Scientist: This site mixes aromatic and aliphatic side chains with charged ones, so a binder has to bury greasy surface without stranding polar groups. The target is the effector binding domain of a bacterial transcription activator from Nitratireductor: MNFELTERDAQTLFGMIWQGSHEEAARGEVKKVISLMEALRQKAVAAVGEDGGEYEHSGLIGISRNDRPYGFRYLVALPAALAAHVSHEDMRGHDFPRMSFATAWHGAEDGDVFSHYQSMSDWIEAQGLQWARRVLHHREEYTAPAILQGAPVLRLMMPVEKS

The starting design is a 70-residue minibinder: SLSPIAQKVIEKLKELSKKFGPLPPFIQFLIYYKVKNGDEKSLEEFLKKLEESKSRDEVLKAVQEFLSSR

The predicted pose of the binder on its target:
Amino acid sequence: MNFELTERDAQTLFGMIWQGSHEEAARGEVKKVISLMEALRQKAVAAVGEDGGEYEHSGLIGISRNDRPYGFRYLVALPAALAAHVSHEDMRGHDFPRMSFATAWHGAEDGDVFSHYQSMSDWIEAQGLQWARRVLHHREEYTAPAILQGAPVLRLMMPVEKS
Amino acid sequence: SLSPIAQKVIEKLKELSKKFGPLPPFIQFLIYYKVKNGDEKSLEEFLKKLEESKSRDEVLKAVQEFLSSR
């Protein structure tokens, strides 16, 4: 497994928040929000025109905030470059500061994501880093259309800071 | 690295994922981090409920109880 430090500049991500219990999330209750956001992503790609092919493989962004005692919040957002090309009354801007992440690509051949998280946590500690939970708990960057197919083809991103 | 009981919990979850289908990656992340920080008694209780689970619904209930516990 290959791990690296990746930075994301301060940015506003436009999307919809699903909020509910851990069981509801595990049942796939978030799927309606994901499907709506994927339709908006496809509309945005089409609206870009000739340059739309550049974004065809840029999927949705998932951001978890486990800040409730019996559940969490999950933001499903567009890639930042596509947000100007579509609107929806339930879509909101969400501001994020510049952040550092430990990242790994997770493909179909890598098995379940538990093994990746274990190895990533060990790597983070070896780098003199720690999990930084002040802003968000976890970020996922999907390749389209993987988020709707259920196959875990995504970039796993754990926010980090110096220990 | 994970304690021996935490490793048993993760292996059982992998087994249940083969039987009843995988959990979404963001749920797997939440489970992993609570398992990593869980005390032995909490993890033994979770493992027992996972071992008793005979359907996806029972796995989901066990997971919710674990993620919602102190």

How do they meet?

Colleague: Mainly through the binder's second helix, flanked by its first and fourth. All the structures and outcomes here come from computation, and are plausible but untested by experiment. Each step is compared with the parent, the best design up to that point.

Scientist: Take F29L/L67I first. Binder F29, in the second helix, lies against target Y117, W131, H137, H138 and M158, and L67, in the fourth, against target H22.

Colleague: The variant is predicted to bind much more weakly, and cannot be placed reliably on the target. Leucine probably fills that aromatic pocket less well than a flat ring, though L67I may contribute.

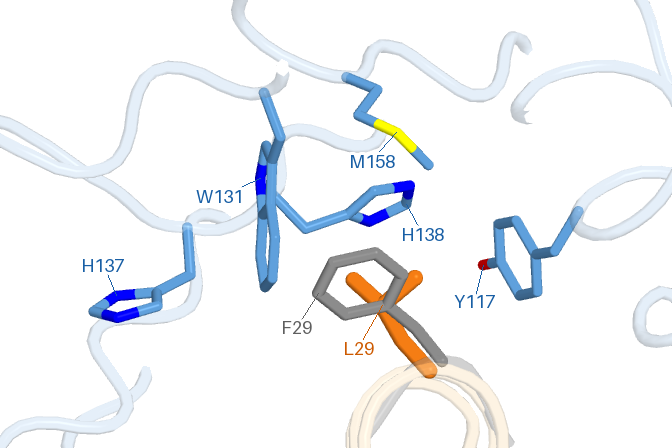
F29L overlaid on the parent's pose near target Y117, W131 and H138, with the old side chain gray, the new one orange and target residues blue. Throughout, dashed lines are the polar contacts of just the one model drawn; the text counts only contacts that most of the models share.

Scientist: What about P24S/L60F? Loop residue P24 rests on target A26, and L60, in the fourth helix, on target A26 and R27.

Colleague: Expect a far weaker binder, with no dependable pose. Serine may loosen the loop leading into the second helix, or phenylalanine may crowd the target helix beside it.

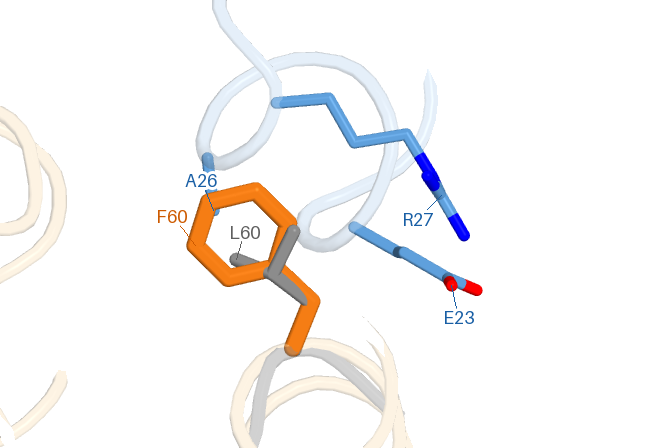
L60F overlaid on the parent's pose beside target E23, A26 and R27.

Scientist: And L2Y/P24L/P25Y? Near the N-terminus, L2 touches target Q118. P24 meets target A26, and P25, opening the second helix, meets target V113 and L154.

Colleague: That is predicted to bind more weakly. Its position is uncertain, so contacts offer no explanation. Removing both prolines might make this turn more flexible.

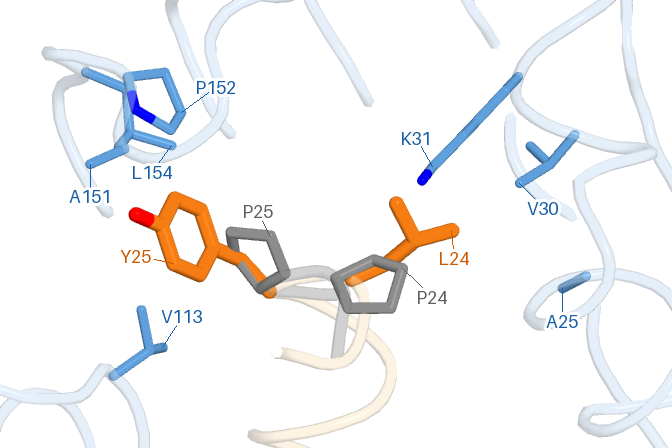
P25Y and P24L with target A25, V30, V113, P152 and L154.

Scientist: Now P24I/F26M/Y32M. P24 again adjoins target A26. In the second helix, F26 sits among target A25, V30, F72 and Y74, its backbone hydrogen-bonded to target E140, while Y32 lies along target Y117 and Q118.

Colleague: Predicted binding is much weaker, and no convincing complex emerges. Flexible methionine may be a poor replacement for the F26 ring in its hydrophobic pocket, but any of these substitutions could matter.

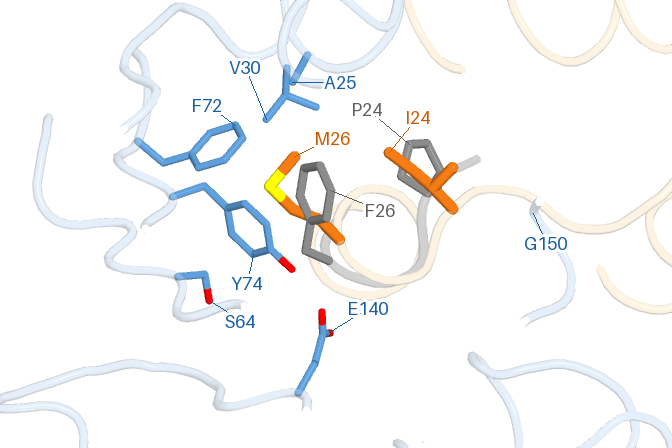
F26M and P24I with target A25, V30, F72, Y74 and E140.

Scientist: How does L23F/P25Y fare? Loop residue L23 only grazes target A26, and P25 contacts target V113 and L154.

Colleague: It is predicted to bind about as tightly as the parent, which stays. Binder F23 finds no consistent partner, while Y25 keeps the proline's contacts and adds target H106 and P152. Target A26 gains a backbone hydrogen bond from binder R56 but loses contact with binder I27. Position 25 apparently has room for a ring, so P25Y alone is unlikely to explain the earlier loss.

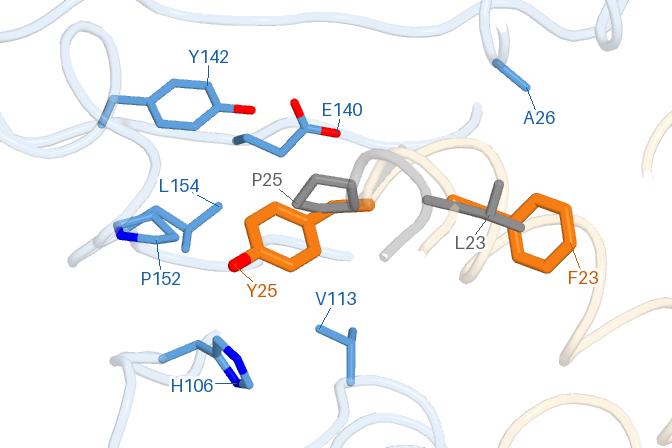
P25Y and L23F with target A26, H106, V113, P152 and L154.

Scientist: Consider I31Y/K61Y/Q64L. I31, in the second helix, leans on target F114. In the fourth, K61 brushes target E23 and Q64 rests against it.

Colleague: This is expected to be a much weaker binder, and its placement is unresolved. Tyrosine may be too bulky beside target F114, and the other substitutions put less polar groups next to an acid.

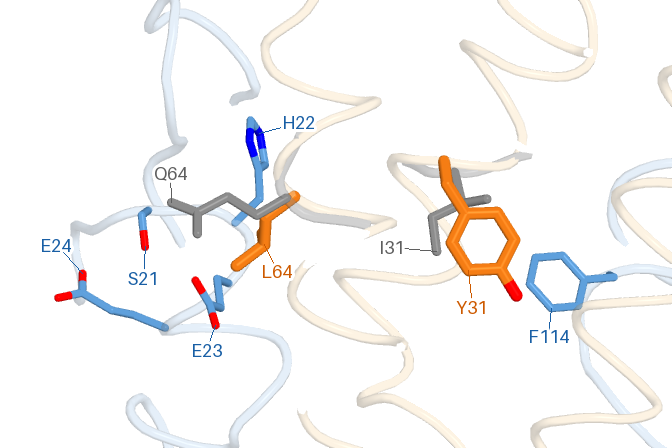
Q64L and I31Y overlaid on the parent's pose near target H22, E23 and F114.

Scientist: What happens with L2V/L67S? These leucines, at opposite ends of the binder, touch target Q118 and H22 respectively.

Colleague: The pair is predicted to bind more weakly, without a trustworthy pose. Both replacements are smaller, so they may leave the edges of the interface less well covered.

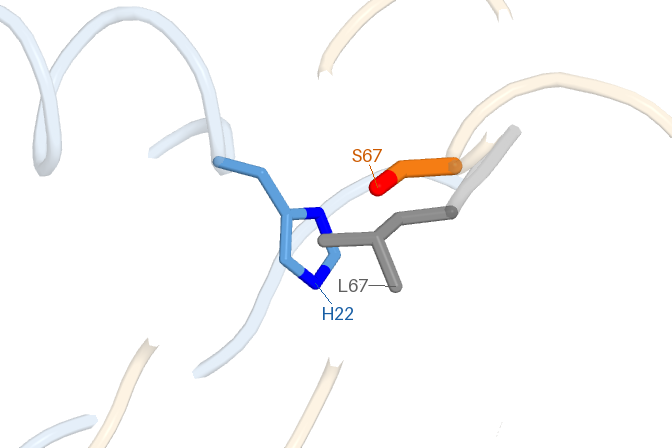
L67S beside target H22.

Scientist: And P25G/Y32E? P25 lies against target V113 and L154, and Y32 against target Y117 and Q118.

Colleague: A far weaker binder is expected, with no clear docking arrangement. Glycine removes a side chain and tends to fray a helix, while glutamate brings charge against an aromatic surface. Either could be costly.

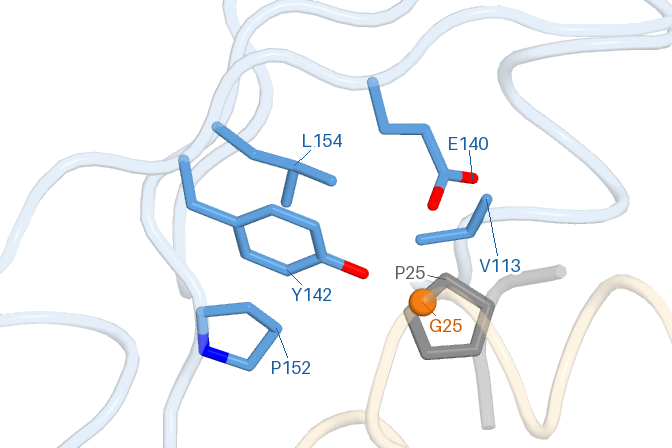
P25G with target V113, E140, Y142, P152 and L154.

Scientist: Next is I27D/L30P/K61F. In the second helix, I27 contacts target A25, A26 and F72, and L30 contacts target N66 and F72. K61 just reaches target E23.

Colleague: It is predicted to bind much more weakly, and the complex is poorly defined. Proline in mid-helix cannot donate a backbone hydrogen bond, and aspartate would face nonpolar neighbors, so the central helix may lose both shape and fit.

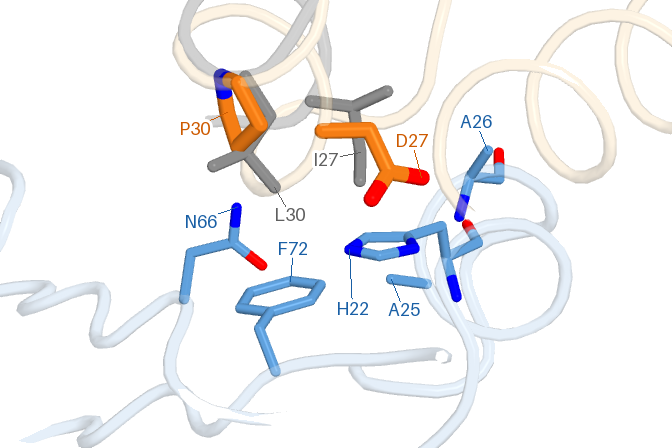
I27D and L30P overlaid on the parent's pose near target A25, A26, N66 and F72.

Scientist: What of Y33M/S68N? Y33, in the second helix, hydrogen-bonds to target S121 and lies against target W131 and M158. S68, in the fourth, skims target H22, P69 and Y70.

Colleague: This variant is predicted to bind more tightly and becomes the parent. Binder M33 keeps target W131 and M158 but gives up the hydrogen bond, and N68 settles against target Y70. Binder F26 also gains side-by-side contact with target E140, and R56 bonds to the backbone of target A26. Methionine may adapt better to that hydrophobic patch, though asparagine could share the credit.

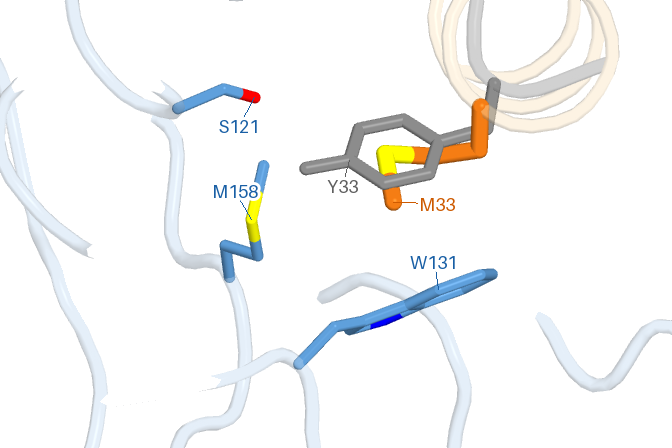
Y33M with target S121, W131 and M158.

Scientist: From that parent, what does K14G/Q28E/K61S do? K14, in the first helix, touches target F114 and hydrogen-bonds to target S115. Q28, in the second, meets target V113 and F114. K61 remains at the fringe of target E23.

Colleague: Binding is predicted to be far weaker, and no pose is reliable. Glycine discards the lysine's contacts and glutamate adds negative charge near target D112. Losing both lysines may also make this acid-lined site less welcoming.

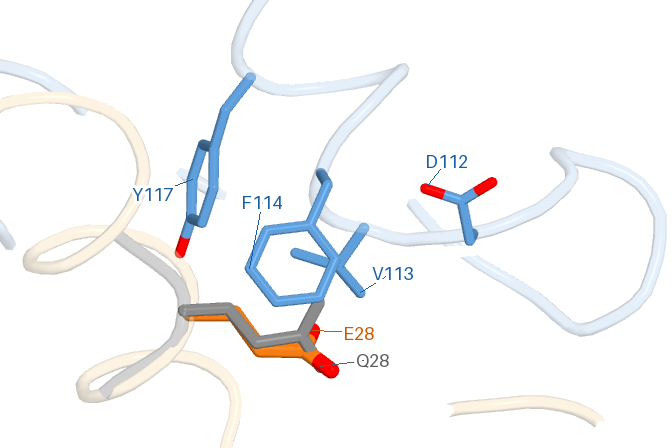
Q28E with target D112, V113, F114 and Y117.

Scientist: Then L2H/K36L? L2 contacts target Q118, and K36, late in the second helix, forms a salt bridge with target E125.

Colleague: The result is expected to be a much weaker binder, with an uncertain binding mode. Leucine cannot pair with a carboxylate, which is a plausible cause, although L2H is not tested separately.

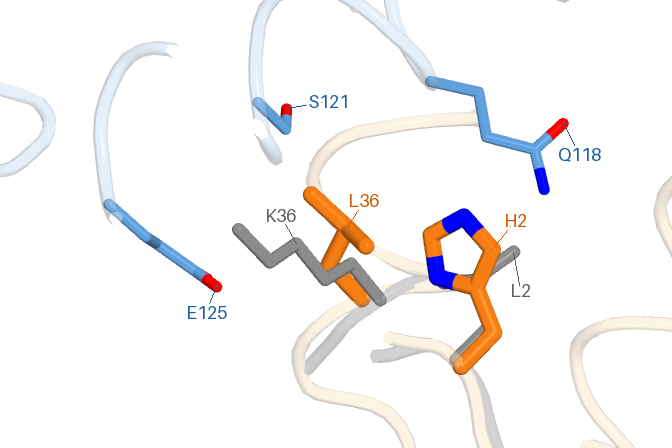
K36L and L2H overlaid on the parent's pose near target Q118, S121 and E125.

Scientist: How about P22Q/P25T/L30F? Binder P22, in the loop, has no lasting target contact. In this parent, P25 touches target P152 and L154, and L30 touches target N66.

Colleague: That design is predicted to bind much more tightly, and it is the new parent. Binder Q22 lies against target D112 and hydrogen-bonds to the backbone of target G111. T25 touches target V113 and hydrogen-bonds to target E140. F30 spreads across target S64, N66, F72 and H137, and K36 gains contact with target S121. The ring probably fills space that leucine leaves empty, while glutamine and threonine offer donors that proline lacks. Their individual shares are unknown.

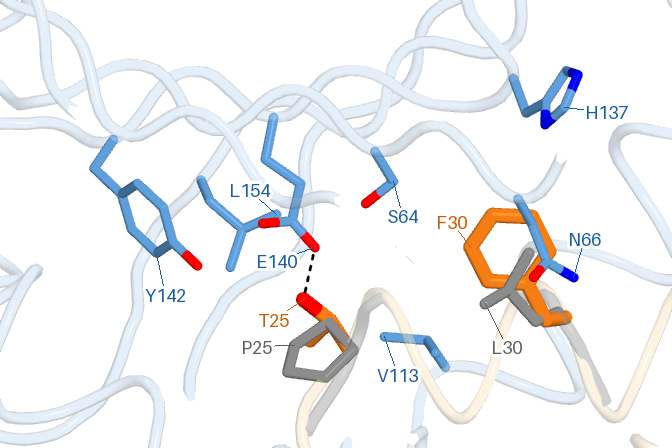
P25T and L30F with target S64, N66, V113, H137 and E140.

Scientist: What follows from F29V/K61Y? F29 now nestles among target Y117, W131, H138 and M158, and K61 hardly meets target E23.

Colleague: Much weaker binding is predicted, with no settled pose. Valine is small and less comfortable in a helix, so it likely leaves the pocket underfilled, as leucine may. K61Y could add to the loss.

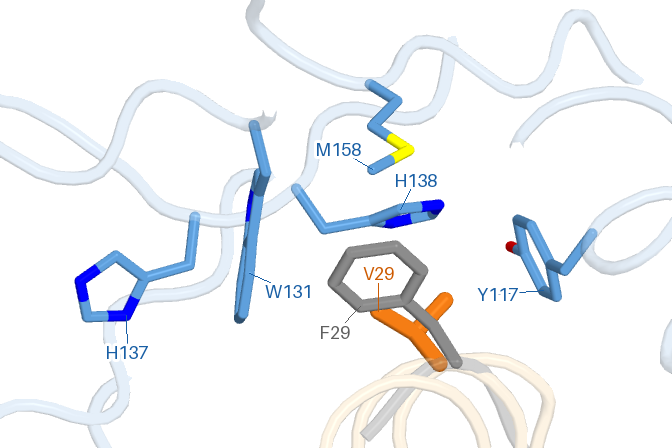
F29V overlaid on the parent's pose near target Y117, W131, H138 and M158.

Scientist: And F29Y/L60F? F29 starts in that same pocket, and L60 against target A26 and R27.

Colleague: This is expected to be a far weaker binder. Binder Y29 hydrogen-bonds to the backbone of target H137 but leaves target M158, while F60 keeps the leucine's partners. Binder K14, T25 and I27 gain contacts, yet R56 loses its bond to target A26 and Q64 loses its side-chain contacts with target H22. The hydroxyl may shift the ring, or F60 may displace the fourth helix, which would also fit the earlier L60F variant.

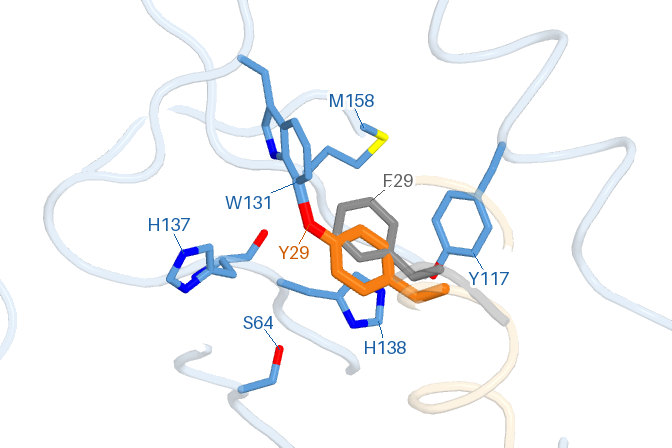
F29Y with target Y117, W131, H137, H138 and M158.

Scientist: What about Y32I/Q64D? Y32 lies along target Y117 and Q118. Q64 touches target H22 and E23, hydrogen-bonding to both backbones and to the histidine side chain.

Colleague: It is predicted to bind more tightly, so both substitutions are kept. Binder I32 retains the tyrosine's partners and adds target F114. Binder I27 trades target H22 for A25 and A26, and Q28 bonds to the backbone of target F114, while Q7 and R56 lose hydrogen bonds. D64 keeps the backbone bond to target E23 but sits near its like charge, so contacts do not explain any benefit from aspartate. Compact isoleucine may let the second helix seat better.

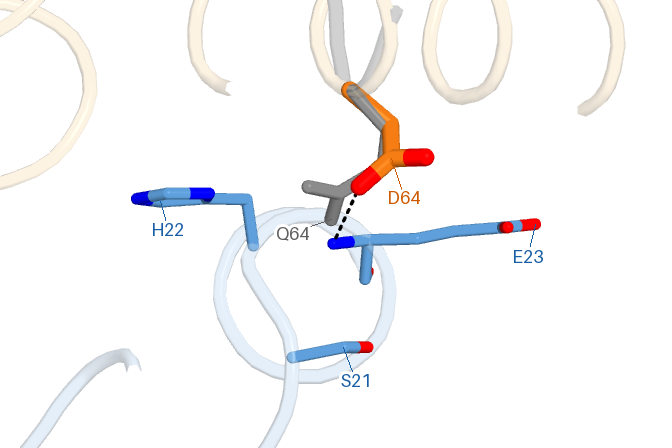
Q64D with target S21, H22 and E23.

Scientist: Which design comes out best overall?

Colleague: That one, carrying P22Q/P25T/L30F/Y32I/Y33M/Q64D/S68N. It has a confidently modelled interface and is predicted to bind much more tightly than the starting design: SLSPIAQKVIEKLKELSKKFGQLPTFIQFFIIMKVKNGDEKSLEEFLKKLEESKSRDEVLKAVDEFLNSR

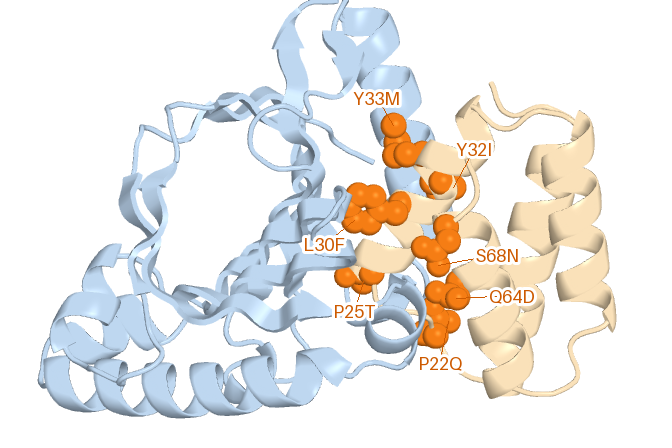
The final complex, with the target pale blue, the binder pale orange and side chains that differ from the start as orange spheres.

Scientist: So what does this target want from a binder?

Colleague: The predictions favor an intact second helix with phenylalanines at binder positions 26, 29 and 30, meeting target F72, Y74, Y117 and W131. Around them they favor nonaromatic hydrophobes: isoleucines at 27, 31 and 32, methionine at 33 and leucine at 60, with binder I10 and L13 helping to cover target F114.

At the rim they favor polar partners: binder Q22 by target D112, T25 bonded to target E140, K14 to target S115 and Q28 to the nearby target backbone. Binder K36 pairs with target D122 and E125, and binder D57 with target R27.

They disfavor shrinking or hydroxylating binder F29, enlarging L60, putting proline in mid-helix, placing acids at binder 27, 28 or 32, and removing the lysines at 14 and 36. Because substitutions always come in groups, each of these preferences remains an inference.